The target is an N-acetyltransferase from the Bacteroidota/Chlorobiota group of bacteria. The site has two parts: a surface of helices and strands, where the helices of a 68-residue minibinder rest, and a neighbouring region of aromatic and polar residues that receives the binder's extended C-terminal tail.

Target sequence: MANAQVLFETNRLKLREFNGNDAEGLFQLNLAPEVQRFTGDMPFNSVDEARSFINDYSHYQDYGYGRWAVLLKETNEFVGWCGLKYIPEFNDVDLGYRILRKFWGQGIATEASVGSLKHGFQQLKMDKIVGRAHAENLASIKVMAKTGMWFEKAMEYDIGPTLQYAMSKQKFPS

Starting binder sequence: MPTYEEMLEIAAGHPGAYRLLLNHREEFEEILRESREAYELLRRLGDAAPPIAAASDKDEAPVAAYSP

All structures and effects on binding described here are predicted by computation, and none has been measured in a laboratory.

## Design 1: p.Asp59Ser

With p.Asp59Ser in the binder's tail, predicted binding is unchanged from the start. Asp59 hydrogen-bonds to target Thr110 and, backbone to backbone, to Gly105. Serine loses these bonds and only grazes target Thr39 and Asn137, while the backbone of binder Gly16 gains a bond to target Glu156, perhaps compensating.

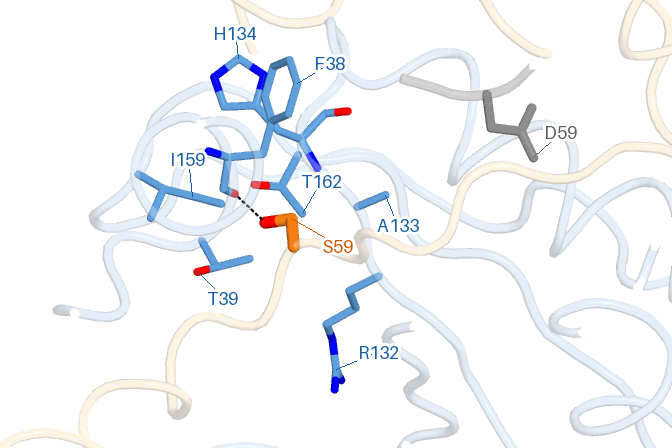
The p.Asp59Ser edit with the old binder overlaid on the new pose, showing the old side chain in gray, the new in orange, and target residues including Phe38, Thr39 and Arg132 in blue. Here and below, any dashes link polar atoms that lie close in one sampled model; the text goes by what most predictions agree on, which may be fewer bonds.

## Design 2: p.Ala64Leu

Further along the tail, p.Ala64Leu is predicted to be neutral. Leucine keeps alanine's backbone hydrogen bond to target Tyr97 and extends its packing to Leu95, Arg132, Ala133, Ser140 and Met144. However, binder Ala65 loses its backbone pairing with target Arg132, which may cancel the gain.

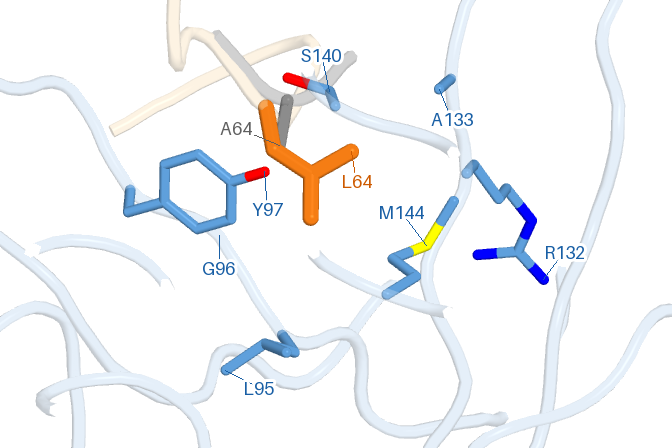
The p.Ala64Leu edit among target residues including Tyr97, Arg132 and Met144.

## Design 3: p.Asp57His

The edit p.Asp57His, where the tail begins, leaves predicted binding about the same. Aspartate forms a salt bridge with target Lys146, whereas histidine hardly reaches it. This charge pair therefore seems dispensable in the starting design.

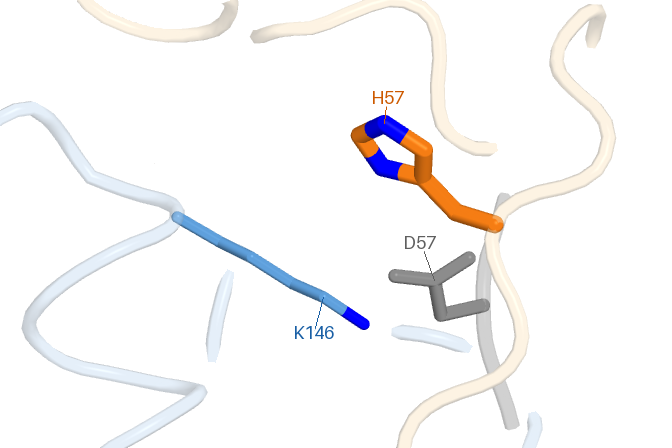
The p.Asp57His edit beside target Lys146.

## Design 4: p.His14Met

Predicted binding is unchanged by p.His14Met, in the loop after the binder's first helix. Histidine hydrogen-bonds to the backbone of target Ala154. Methionine trades that bond for broader packing across Ala154, Met155 and Glu156, and binder Asp59 loses its backbone bond to target Gly105.

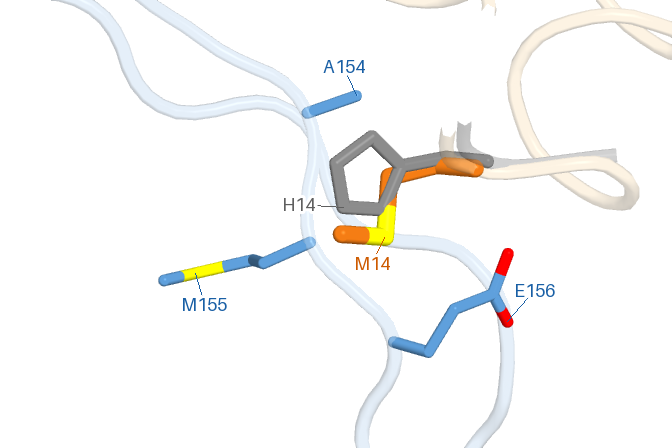
The p.His14Met edit with target Ala154, Met155 and Glu156.

## Design 5: p.His14Tyr

At the same position, p.His14Tyr is also predicted to be neutral. The ring lies against target Ala154 and Met155 without histidine's hydrogen bond, and the tail's bond to target Gly105 again disappears. Packing can apparently stand in for the polar contact here.

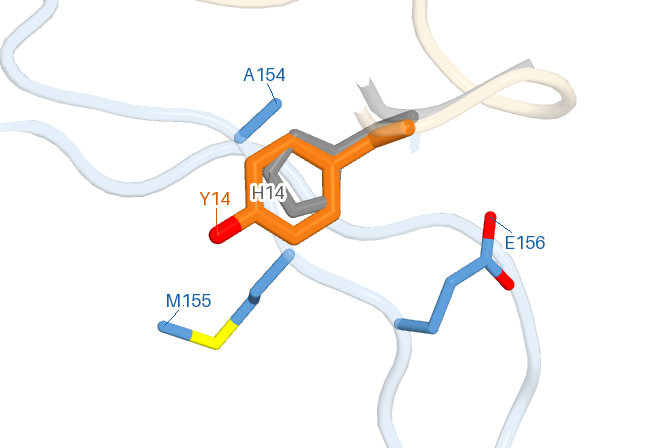
The p.His14Tyr edit alongside target Ala154, Met155 and Glu156.

## Design 6: p.Ala61Leu

The tail edit p.Ala61Leu makes no appreciable difference to predicted binding. Leucine stays against target Trp104, reaches Ala139 and bonds through its backbone to Ser140. Extra contacts alone need not make a better design.

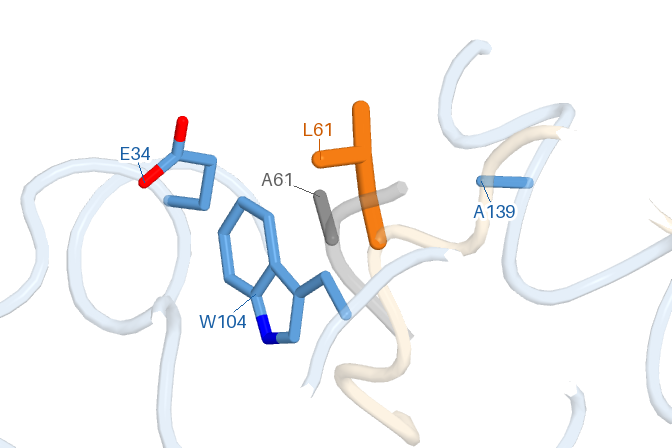
The p.Ala61Leu edit near target Glu34, Trp104 and Ala139.

## Design 7: p.Glu27Arg

Predicted binding is weaker with p.Glu27Arg, a charge reversal in the binder's third helix. Both side chains rest on target Leu138, so the local contact does not explain the result. Changes in the tail may contribute: binder Pro62 gains a backbone bond to target Ile99, but Ala65 loses its bond to target Arg132, and Tyr66 leaves target Ile87 and Asp94.

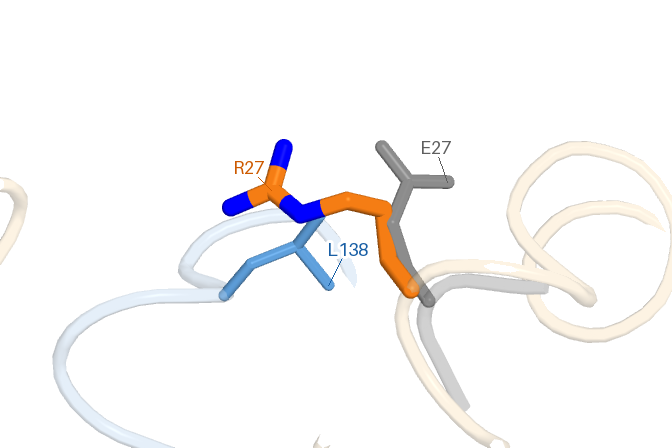
The p.Glu27Arg edit next to target Leu138.

## Design 8: p.Ala17Trp

In the binder's second helix, p.Ala17Trp is predicted to be strongly deleterious. Alanine sits just within reach of target Ala154, Glu156, Pro161 and Leu163. A bulky indole ring may not fit there, but the variant cannot be placed reliably on the target, so crowding remains an inference. The start is still the best design so far.

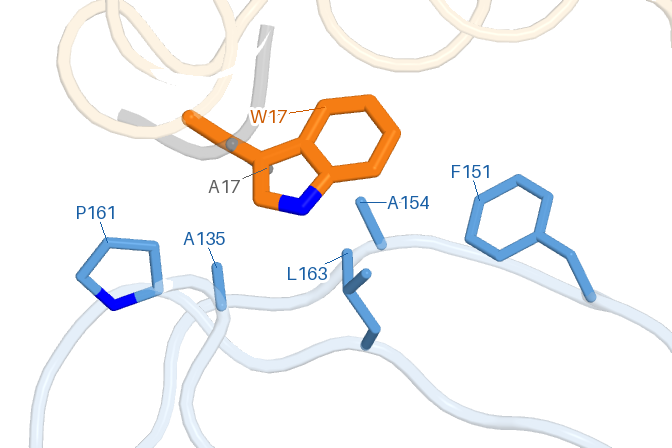
The p.Ala17Trp edit with target residues including Ala154, Pro161 and Leu163.

## Design 9: p.Ala53Leu

With p.Ala53Leu in the binder's fourth helix, predicted binding is improved. Alanine has no lasting contact with the target, whereas leucine brushes Thr110 and Lys146. Binder Asp59 also settles against target Val143. The longer nonpolar side chain may help seat the junction of helix and tail, though its own contacts are light. The edit is carried forward.

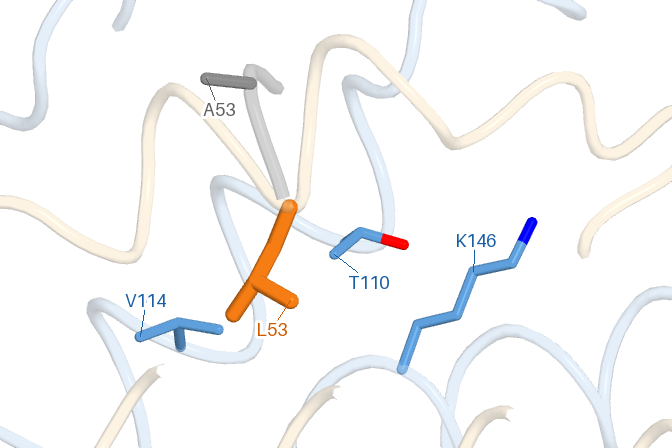
The p.Ala53Leu edit near target Thr110, Val114 and Lys146, with the old binder overlaid on the new pose.

## Design 10: p.Ala38Leu

Adding p.Ala38Leu to the Leu53 design reduces predicted binding. Either residue at this third-helix position contacts target Lys146, but binder Ser35 now loses its hydrogen bond to the backbone of target Met149. Binder Met1 and Pro2 also lose their packing against target Trp150 and Phe151, respectively. The larger side chain plausibly pushes the helices out of their close fit.

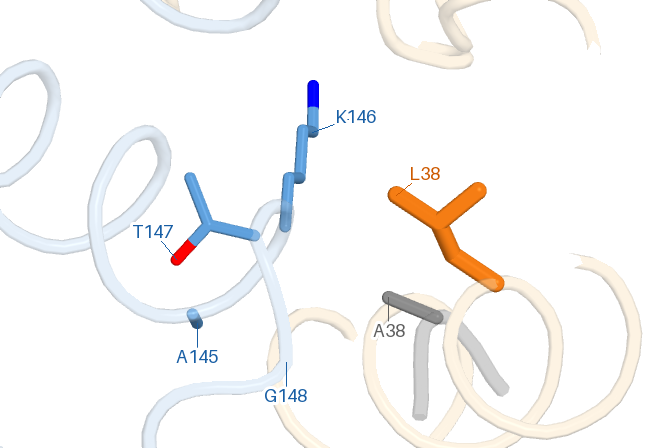
The p.Ala38Leu edit beside target Ala145, Lys146, Thr147 and Gly148.

## Design 11: p.Asp59Ser with Leu53

Made in the Leu53 design, p.Asp59Ser gives stronger predicted binding. Serine gives up aspartate's contact with target Val143 but this time keeps the backbone bond to Gly105. Target Lys146 switches its salt bridge from binder Asp57 to binder Glu34 and gains a hydrogen bond with Ser56, while binder Ala54 meets target Glu111. The same edit is predicted to be neutral in the starting design, so its value appears to depend on Leu53. Both edits are kept.

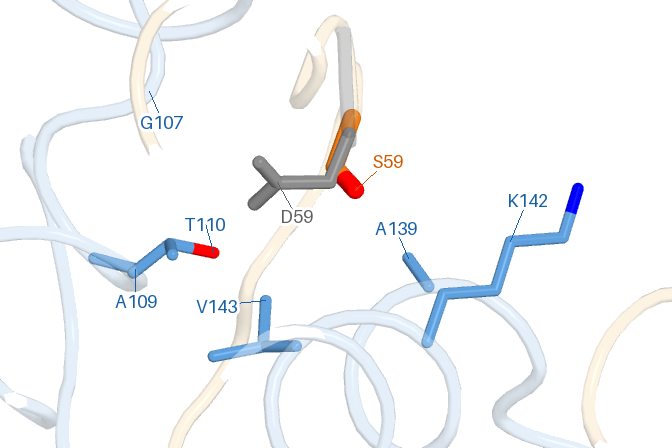
The p.Asp59Ser edit among target residues including Thr110, Ala139 and Val143.

## Design 12: p.Pro50Val

The fourth-helix edit p.Pro50Val is predicted to be beneficial. Proline contacts target Val114, and valine reaches Glu111 as well, a contact that binder Ala54 gives up. Binder Tyr39, Arg43 and Glu60 gain packing against target Met167, Pro173 and Trp104, respectively. Valine offers a branched nonpolar surface and the backbone amide hydrogen that proline lacks, either of which might help position the helix. Val50 joins Leu53 and Ser59 in the best design so far.

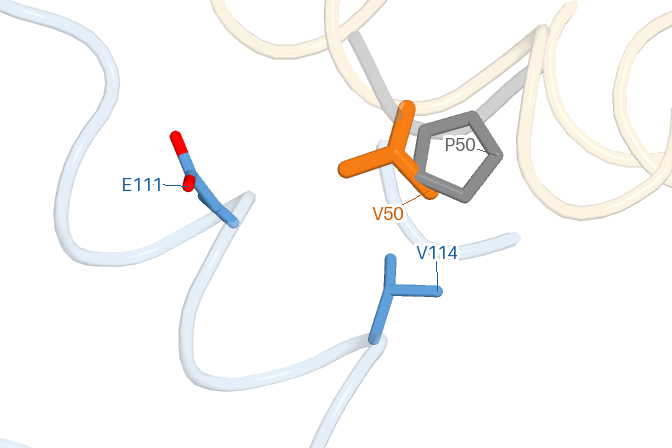
The p.Pro50Val edit with target Glu111 and Val114.

## Design 13: p.Ser67Pro

Near the tail's tip, p.Ser67Pro leaves predicted binding unchanged. Serine's side-chain hydrogen bond to target Lys85 gives way to one from proline's backbone, and the backbone bond to target Arg67 persists. Binder Tyr66 gains a bond to target Tyr157. The serine hydroxyl thus seems replaceable.

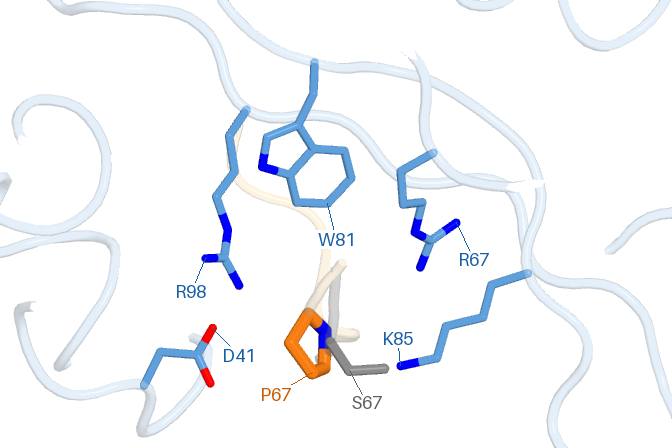
The p.Ser67Pro edit among target residues including Arg67, Trp81 and Lys85.

## Design 14: p.Ala64Gly

The tail edit p.Ala64Gly is predicted to be neutral. Glycine loses alanine's packing against target Tyr97 but retains the backbone pairing. Elsewhere, binder Gly16 and Ala61 lose backbone bonds to target Glu156 and Asn137, respectively. Together with the earlier leucine variant, this suggests that position 64 contributes mainly through its backbone.

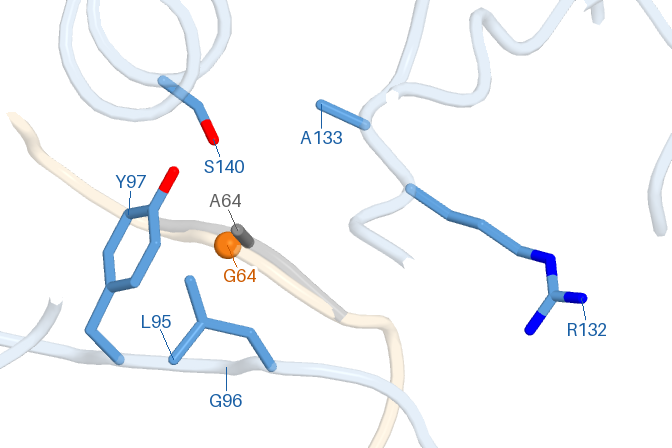
The p.Ala64Gly edit with target residues including Gly96, Tyr97 and Arg132.

## Design 15: p.Leu53Phe

Predicted binding is reduced by p.Leu53Phe in the fourth helix. Phenylalanine presses more fully against target Thr110 and Lys146 than leucine does, but other contacts rearrange. Binder Ser35 moves its hydrogen bond from the backbone of target Met149 to that of Ala145, Tyr39 trades target Lys171 for Gly148, and Pro2 leaves target Phe151. The ring may be large enough to displace the neighbouring helix, and Leu53 is retained.

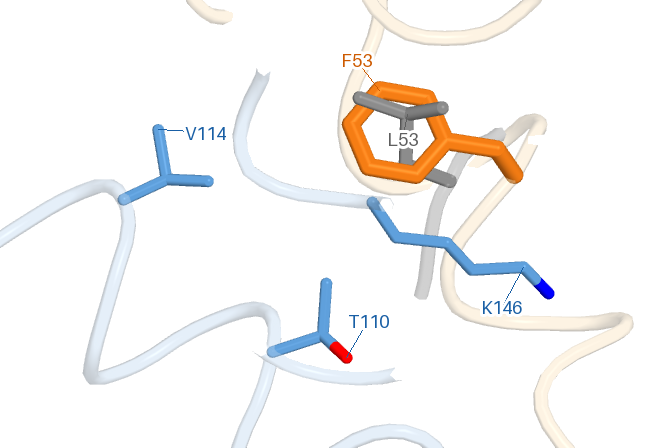
The p.Leu53Phe edit beside target Thr110, Val114 and Lys146.

## What the target wants

The best design overall is design 12, p.Pro50Val/p.Ala53Leu/p.Asp59Ser, whose predicted binding is far stronger than that of the start and whose interface is modelled with confidence.

Final binder sequence: MPTYEEMLEIAAGHPGAYRLLLNHREEFEEILRESREAYELLRRLGDAAVPILAASDKSEAPVAAYSP

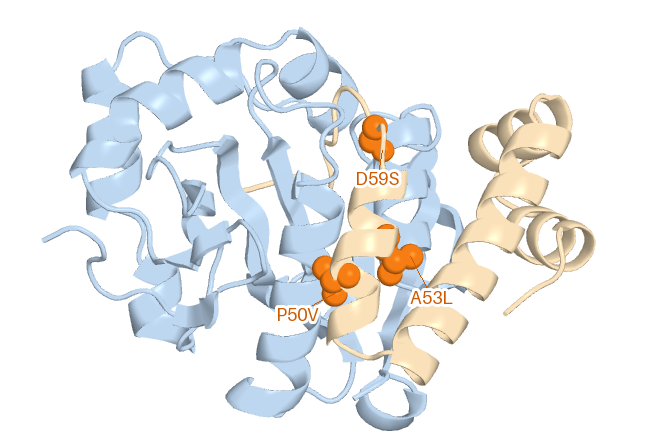
The whole final complex, with the target in pale blue, the binder in pale orange and the side chains changed by p.Pro50Val/p.Ala53Leu/p.Asp59Ser as orange spheres.

The predictions favor closely fitted helices joined to a tail held largely by backbone hydrogen bonds. Nonpolar binder residues cover the target's surface, with Met7 and Ile10 on Phe151, and Phe28 and Ile31 on Ile141. Acidic binder residues Glu34 and Asp47 pair with target Lys146 and Lys118. In the tail, the backbones of positions 59, 64 and 65 bond to target Gly105, Tyr97 and Arg132, while Pro62, Tyr66 and Pro68 lie against aromatic residues. Most of these positions are never edited, so their roles rest on modelled contacts alone.

Among the edited positions, the predictions favor valine at 50, a medium-sized aliphatic side chain at 53 and, alongside that leucine, serine at 59. Positions 14, 57, 61, 64 and 67 tolerate the alternatives tried without predicted gain. The changes to avoid are tryptophan at 17, arginine at 27, leucine at 38 and phenylalanine at 53. Added bulk appears useful only where the rest of the interface can stay seated.